A surface that mixes aromatic rings with lysines and arginines poses an awkward chemical problem: a binder has to cover greasy patches without stranding nearby charges away from water. The target here, an archaeal single-stranded DNA binding protein with an Ssb-like OB fold, offered such a surface across its strands and loops. Every structure and outcome below was computed by a predictive model, not measured.

The target sequence: MKVKELREGMRKVNIDGTIKDLSEPKTVNLKSGERAKIVEAKFEDDSGSINLTLWDERGEEVKEGLKVRIENGYVNSFRGELRLNVGKYGKITILEK

The starting design, a 63-residue minibinder: FLDRLGLDKYSEEEQLVIMMTFRDYMGQYEGPPFADLSEKEMQKAVKKFRKMVKKALKKFRNQ

Computed backbone of the complex, before any changes:
């Protein structure tokens, strides 16, 4: 599967690519007791680039330039741009580099 | 899908709550990609999600 093939509302996405433009983590402690940590990046392969959102501990395992495998990701649209997400049901694995 | 909620009217923290709610919604979602839904199916999905968002934001605001 290639980045250019991704569409809004896809789930169980399995795709390989390279991490680029890794952002600083954003952590929010909600007053309801819910907590979220988000790391954003670009996810790139030979077909294109898509915004990537890594939830919670998944953002802690990656560095700029790593080749990774995403399993069971999902795709949404936010502010008119597609985003690939790896949440609690998904997995990100470092392949090389 | 998310564009139907009008995210621009919410604060950054509220938008995060909405994204967390959507993450939970997608964990339960077993339908086809949103582009393949009929308008009736889409309206039903958005209505359910809007209820989840309303509940989540109420808890967030009532701290």
């Amino acid at each position: 599967m290639k980045v250019k093939e991704l569409r809004e509302g896809m789930r169980k996405v399995n795709i390989d690519g390279t991490i680029k433009d890794l952002s600083e983590p954003k952590t929010v402690n909600l007053k309801s007791g819910e907590r979220a940590k988000i790391v954003e990046a670009k996810f790139e392969d030979d077909s294109g680039s898509i915004n990537l959102t890594l939830w919670d501990e998944r953002g802690e395992e990656v560095k700029e330039g790593l080749k990774v495998r995403i399993e069971n990701g999902y795709v949404n649209s936010f502010r008119g741009e597609l985003r690939l997400n790896v949440g609690k049901y998904g997995k990100i694995t470092i392949l090389e580099k | 899908f998310l564009d139907r909620l009008g995210l621009d009217k919410y604060s950054e923290e509220e938008q995060l709550v909405i994204m967390m709610t959507f993450r939970d919604y997608m964990g339960q979602y077993e339908g086809p990609p949103f582009a393949d839904l009929s308008e009736k199916e889409m309206q039903k999905a958005v209505k359910k999600f809007r209820k989840m968002v309303k509940k989540a934001l109420k808890k967030f605001r009532n701290q």

The first variant combined Met20→Lys, Arg23→Asp, Phe34→Leu and Lys59→Glu, and its predicted effect on binding was favorable. The starting design had no reliable placement on the target, but this one did. On the binder's first helix, Lys20 lay against target Leu30, Ala36 and Trp55, while Asp23 hydrogen-bonded to target Tyr74. Loop residue Leu34 paired its backbone with that of target Glu8, and Glu59, on the second helix, formed a salt bridge with target Lys31. Shedding positive charge plausibly suited this basic site, though no single edit could be credited. All four entered the running best.

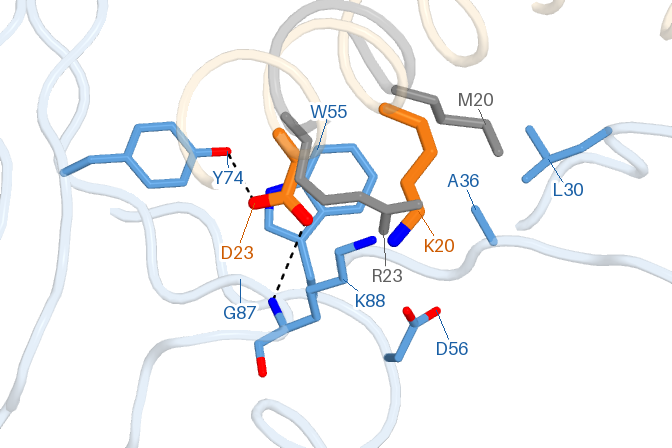
Met20→Lys and Arg23→Asp near target Leu30, Trp55 and Tyr74, with old side chains gray, new ones orange and target residues blue. Here and below, any dashes link polar atoms that lie close in one sampled model; the text goes by what most predictions agree on, which may be fewer bonds.

Looking at Asp3→Gln, Glu12→Tyr, Leu16→Phe and Met19→Glu, the computed verdict was unfavorable. In the running best, Asp3 in the opening loop had hydrogen-bonded to the backbone of target Arg79 and Gly80. Along the first helix, Glu12 had paired with target Lys26, Leu16 had covered target Val28 and Ile38, and Met19 had rested on target Trp55 and Phe78. The variant could not be placed with confidence, perhaps because it removed a salt bridge and put a charge against aromatic rings.

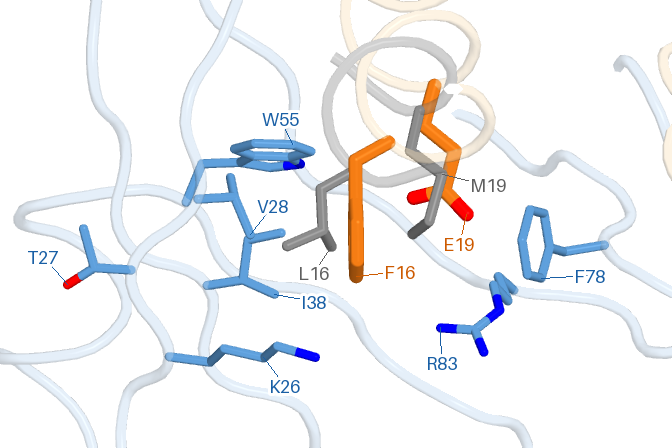
Leu16→Phe and Met19→Glu near target Val28, Ile38, Trp55 and Phe78.

In the model, Gly6→Asp, Asp23→Arg and Gly27→Ala appeared to compromise binding, leaving no convincing complex. Binder Gly6 had made no lasting contact, and Gly27 had only grazed target Tyr89. Restoring arginine at binder position 23 was a natural suspect, since it replaced the hydrogen-bond partner of target Tyr74 with a long, positive side chain.

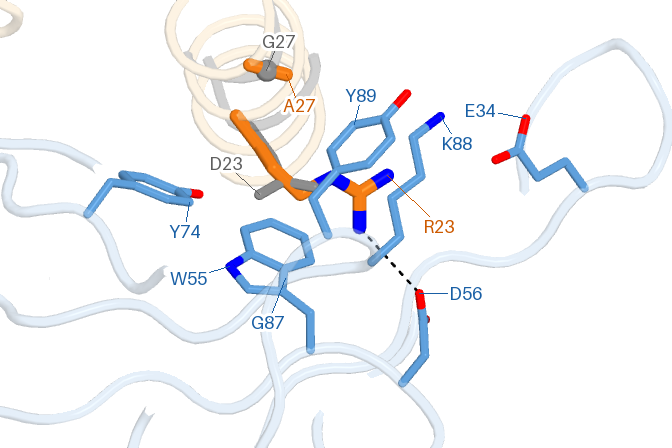
Asp23→Arg and Gly27→Ala near target Trp55, Tyr74, Lys88 and Tyr89.

With Phe22→Tyr, Ala35→Trp and Gln63→Phe, predicted affinity fell. On the first helix, Phe22 had sat against target Tyr74 and Asn76. Loop residue Ala35 had shared a backbone hydrogen bond with target Glu8, and the terminal Gln63 had bonded to the backbone of target Asn29. Each replacement added bulk where the chains already met, which may be why no dependable arrangement emerged.

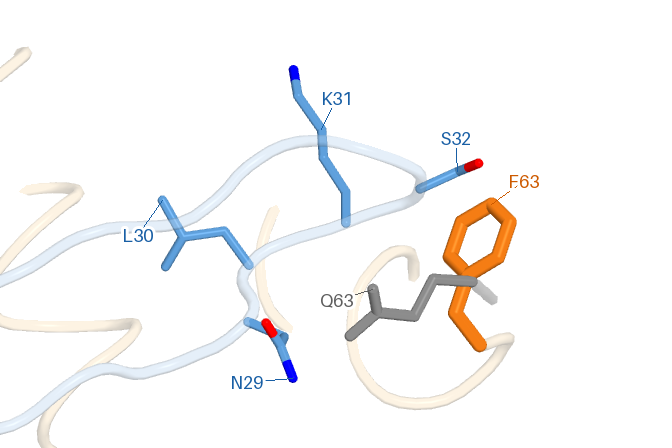
Gln63→Phe beside target Asn29, Leu30, Lys31 and Ser32.

The thing to know about Met19→Tyr, Lys20→Ile and Gln28→Asn is that they weakened the modelled interaction. Binder Tyr19 and Ile20 kept their predecessors' neighbors around target Trp55, and Asn28 picked up a faint contact with target Tyr89. The losses came on the second helix, where Glu59 gave up its salt bridge and Phe60 lost both its packing and its backbone bond with target Leu30. Stiffer side chains on one helix may have shifted how the other sat.

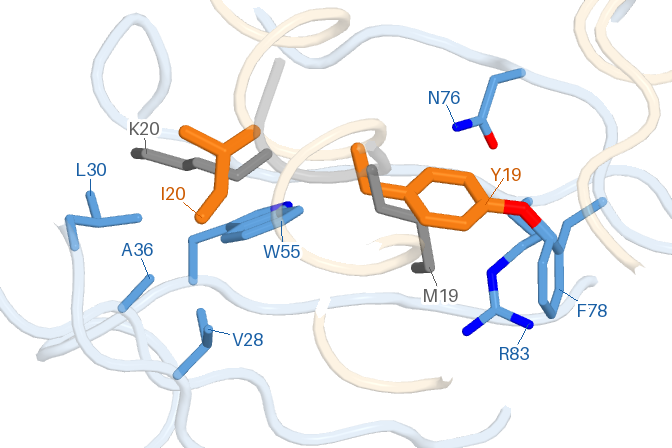
Lys20→Ile and Met19→Tyr near target Leu30, Ala36, Trp55 and Phe78.

For Met19→Trp and Asp23→Tyr, the binding prediction was unfavorable. Binder Trp19 reached further than methionine, adding target Ile38, Glu40, Thr53 and Arg83 to its neighbors. But Tyr23 leaned on target Trp55 instead of bonding to target Tyr74, and binder Asp3 let go of the target backbone. Broader packing and new backbone bonds from binder Gly31 and Leu34 apparently did not repay the losses.

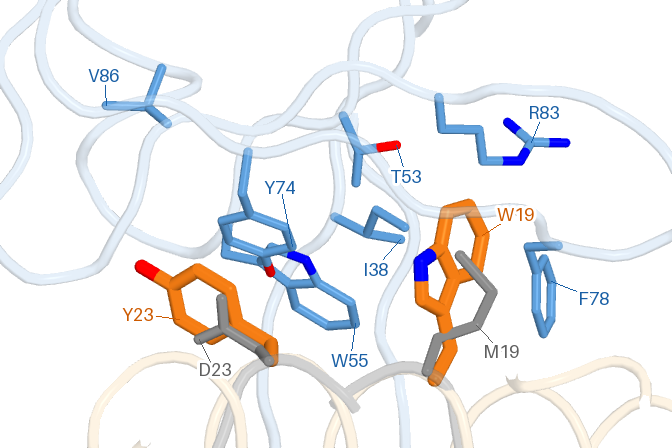
Met19→Trp and Asp23→Tyr among target Ile38, Trp55, Tyr74, Phe78 and Arg83.

By the calculation, Phe1→Arg, Asp3→Glu and Pro33→Ala appeared to boost binding, and all three loop edits were carried forward. Their own contacts did not explain it. Binder position 1 lost a backbone bond to target Glu8, Glu3 held the backbone of target Gly80 but not Arg79, and Ala33 gave up proline's contact with target Met10. Elsewhere, binder Leu16 reached target Lys26 and binder Gly31 bonded to target Arg11, while the binder lost its Glu59 salt bridge and further backbone bonds to target Glu8.

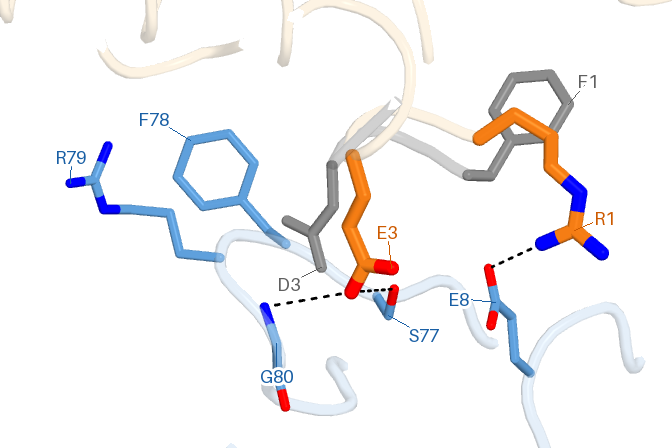
Asp3→Glu and Phe1→Arg near target Glu8, Ser77, Arg79 and Gly80.

With Glu13→Ser, Lys20→Ile, Phe22→Ile and Met26→Gln, all on the first helix, predicted affinity fell sharply and the binder had no clear placement. Glu13 had only brushed target Val28, but Lys20 had combined its packing with a salt bridge to target Asp56, and Phe22 and Met26 had both covered target Tyr74. Losing the charge pair while making that cover smaller and more polar was a plausible cause.

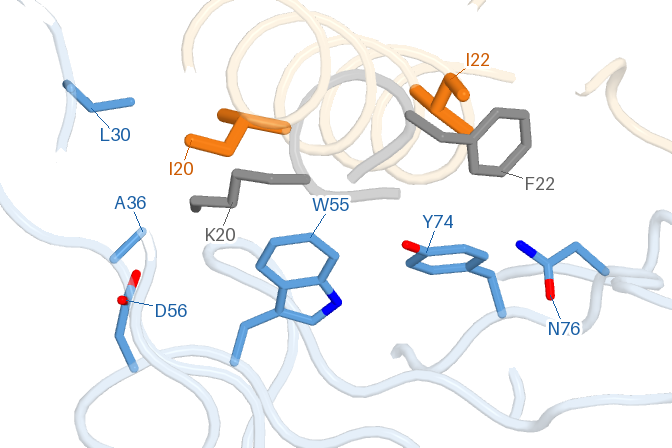
Lys20→Ile and Phe22→Ile near target Trp55, Asp56, Tyr74 and Asn76.

The point about Glu3→Asp, Ala33→Val and Glu59→Lys is that they greatly weakened the computed interaction. Binder Glu3 had bonded to the backbone of target Gly80, Ala33 had skimmed target Gly9 and Arg11, and Glu59 had lain against target Lys31. No trustworthy complex remained to inspect, but setting one lysine beside another probably introduced repulsion.

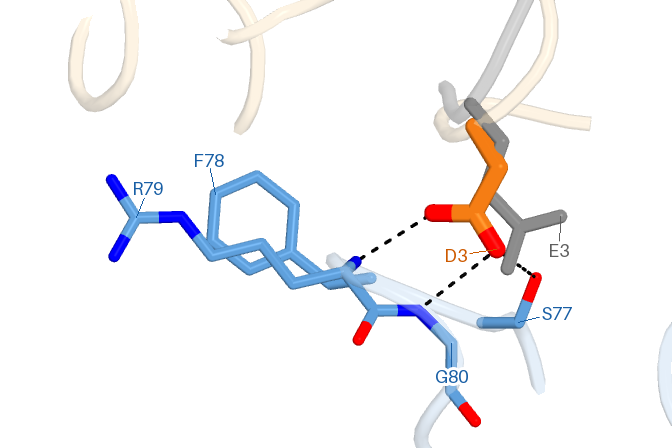
Glu3→Asp beside target Ser77, Phe78, Arg79 and Gly80.

Arg1→Met and Ala35→Ser came out as favorable for predicted binding, and both joined the running best. Binder Met1 grazed target Glu8 just as arginine had, while Ser35 turned a light loop contact into firmer packing on target Gly9. Binder Glu12 lost its salt bridge to target Lys26, so the contacts offered little explanation for the gain.

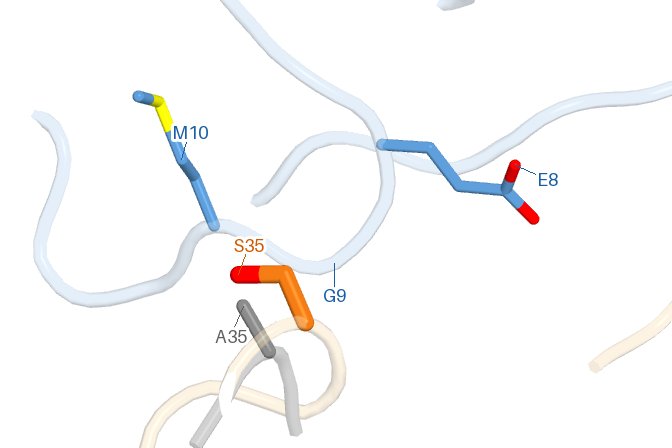
Ala35→Ser near target Glu8, Gly9 and Met10.

Looking at Asp24→Ala, Ala56→Leu and Gln63→Gly, the modelled verdict was strongly unfavorable. Binder position 24 had no persistent contact before or after, and position 56, on the second helix, traded one glancing contact for another. Gly63, however, lost glutamine's hold on target Asn29 and Lys31. Binder Phe60 also lost its backbone bond to target Leu30, and binder Leu16 left target Ile38. A flexible glycine may have loosened the end of the chain.

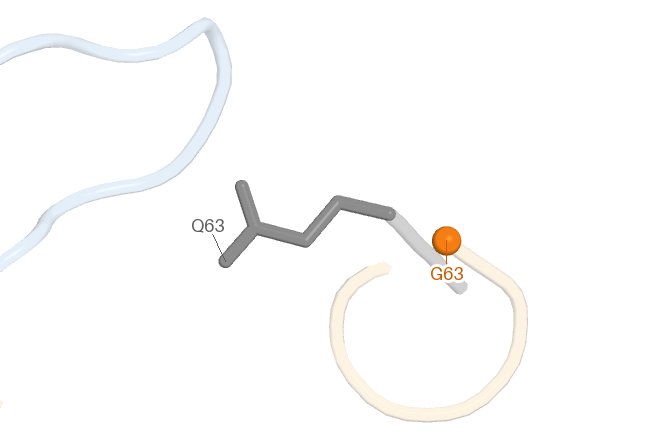
Gln63→Gly, with the old binder laid onto the new pose and no target residue near enough to draw.

According to the prediction, Gly27→Arg, Glu59→Asp and Gln63→Tyr appeared to compromise binding severely, and the binder's position became uncertain. Gly27 had sat close to target Lys88 and Tyr89, where arginine would bring both bulk and a like charge. The other edits shortened the acid beside target Lys31 and removed the glutamine that had bonded to target Asn29. Any of these could have contributed.

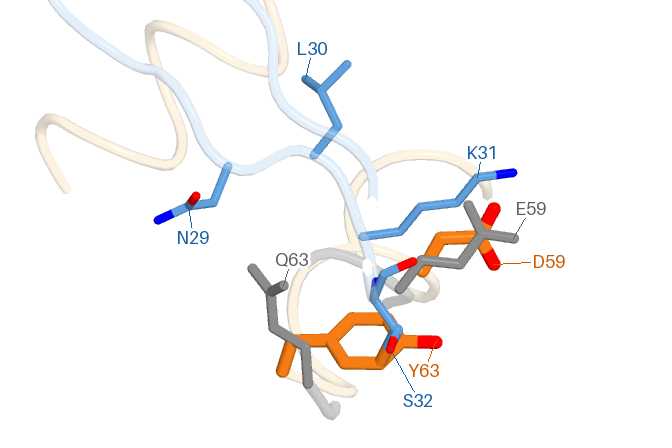
Gln63→Tyr and Glu59→Asp beside target Asn29, Leu30, Lys31 and Ser32.

With Glu3→Asp, Tyr25→Phe and Gly27→Ala, expected affinity rose, and the variant became the running best. Binder Ala27 settled against target Lys88 and Tyr89, which glycine had scarcely reached, and alanine also tends to stabilize helices. Asp3 kept hydrogen bonds to target Ser77, Arg79 and Gly80, while position 25 stayed out of steady contact. Binder Asp8 and Glu12 gained salt bridges to target Arg79 and Lys26, respectively, although binder Lys20 lost its own. Both Glu3→Asp and Gly27→Ala had appeared in losing variants, a reminder that a group's result need not apply to each member.

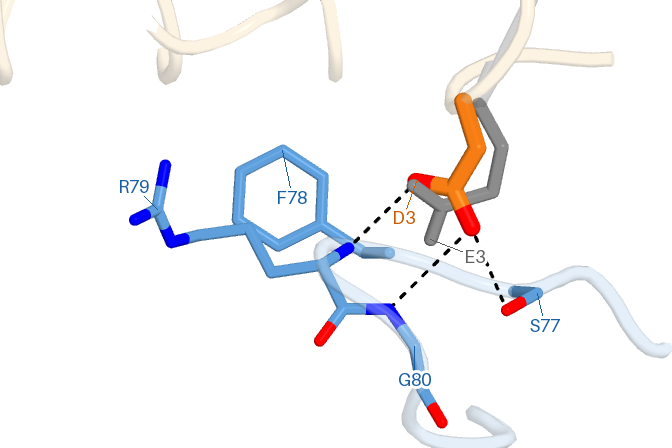
Glu3→Asp alongside the target stretch from Ser77 to Gly80.

The thing to know about Leu16→Lys, Asp23→Leu and Ala27→Ser is that they greatly weakened the predicted interaction, leaving no reliable pose. Lysine brought a charge to where Leu16 had covered the nonpolar target Val28 and Ile38, while leucine could not reproduce Asp23's hydrogen bond to target Tyr74. Serine added a hydroxyl where Ala27 had met target Lys88 and Tyr89. Together, they probably put the helix's polar and greasy groups in unsuitable places.

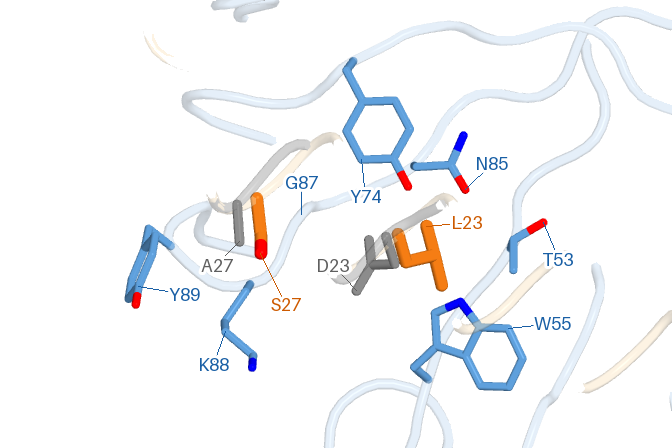
Asp23→Leu and Ala27→Ser near target Trp55, Tyr74, Lys88 and Tyr89, with the variant laid onto the earlier design's pose.

For Lys20→Met, Ala33→Val and Leu34→Phe, the computed effect was highly unfavorable. Binder Met20 touched the same residues as lysine, Val33 sat more firmly on target Gly9 and Met10, and Phe34 moved a backbone bond from target Gly9 to Glu8. Despite some added packing elsewhere, binder Gln15, Met19 and Asp23 lost contact with target Phe78, Arg83 and Trp55, respectively. The first helix may have shifted, but the edited residues' contacts did not explain so large a drop.

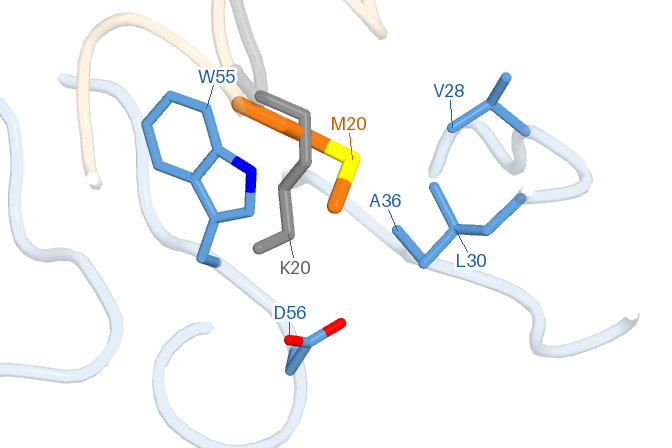
Lys20→Met near target Leu30, Ala36, Trp55 and Asp56.

Looking at Gln15→Phe, Lys20→Glu, Asp23→Ser and Tyr29→Phe, the predicted verdict was strongly unfavorable, with no well-defined complex. Binder Gln15 had touched target Phe78 and hydrogen-bonded to target Arg79, a bond phenylalanine's side chain cannot make. Glu20 reversed a charge near target Asp56, and Ser23 may have been too short to reach target Tyr74. Loop residue Tyr29 had met target Arg11 through packing and a backbone bond, so the cost of removing its hydroxyl was less obvious.

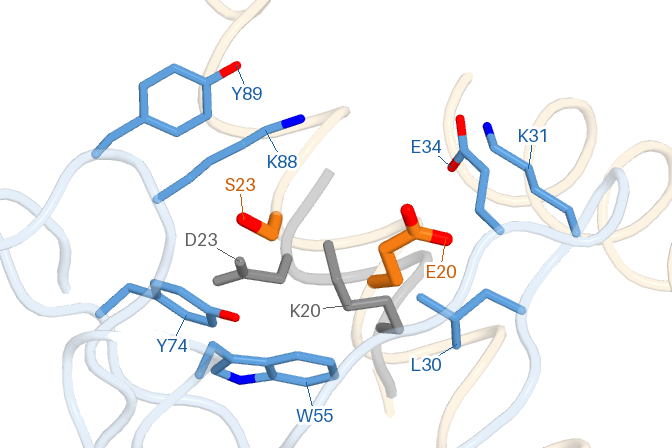
Lys20→Glu and Asp23→Ser near target Leu30, Trp55, Tyr74 and Lys88.

In the model, Leu16→Phe and Ala33→Lys appeared to compromise binding badly. Binder Phe16 kept leucine's contacts with target Val28 and Ile38 and added target Lys26, while Lys33, like alanine, only skimmed the target. Meanwhile, binder Met19 came off target Trp55, Asp3 lost its bond to target Gly80, and Asp8 lost its salt bridge to target Arg79. The larger ring may have propped the helix away, and a lysine near target Arg11 may have added repulsion.

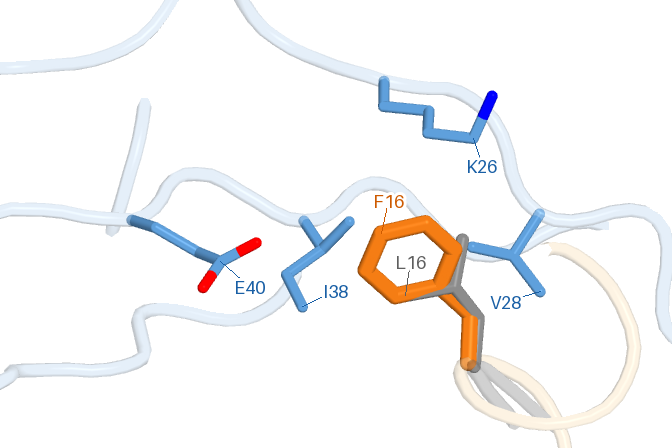
Leu16→Phe among target Lys26, Val28, Ile38 and Glu40.

The best design overall was the one completed by Glu3→Asp, Tyr25→Phe and Gly27→Ala. It had a confidently modelled interface and was predicted to bind far better than the start. Asp3 had come full circle, leaving Met1, Lys20, Asp23, Phe25, Ala27, Ala33, Leu34, Ser35 and Glu59 as the binder's changed residues.

Its sequence: MLDRLGLDKYSEEEQLVIMKTFDDFMAQYEGPALSDLSEKEMQKAVKKFRKMVKKALKEFRNQ

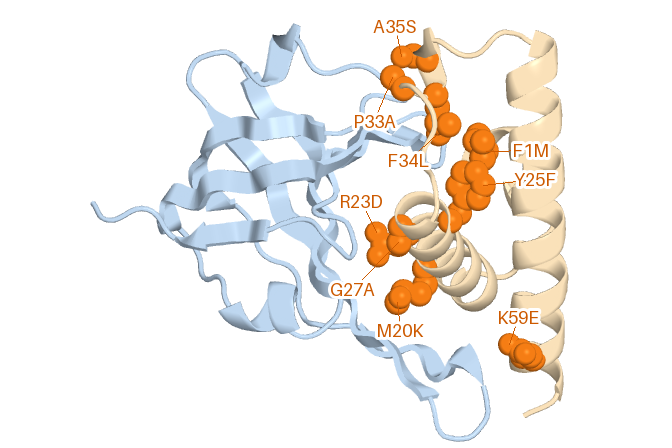
The whole final complex, with the target pale blue, the binder pale orange and side chains that differ from the start as orange spheres.

Because edits always came in groups, preferences at single positions remain inferences. The predictions favored an interface carried by the first helix, with moderately sized nonpolar side chains: Leu16 on target Val28 and Ile38, and Met19 on target Trp55 and Phe78. Beside them, they favored Lys20 lying across target Leu30, Ala36 and Trp55, Asp23 hydrogen-bonding to target Tyr74, binder Phe22 and Met26 covering that same ring, and a small Ala27 against target Lys88 and Tyr89.

Around this core, the favored contacts were largely polar. An acid at binder position 3 held the backbone near target Gly80, while binder Asp8, Glu12, Asp24 and Glu59 faced the target's arginine and lysines. The binder's middle loop and Phe60 supplied backbone hydrogen bonds, and its Gln63 held target Asn29. The predictions went against variants that put larger rings or charges at binder positions 16 and 19, placed positive residues at 23, 27 or 59, or replaced Lys20, Asp23 or Gln63, even when a new side chain touched more of the target.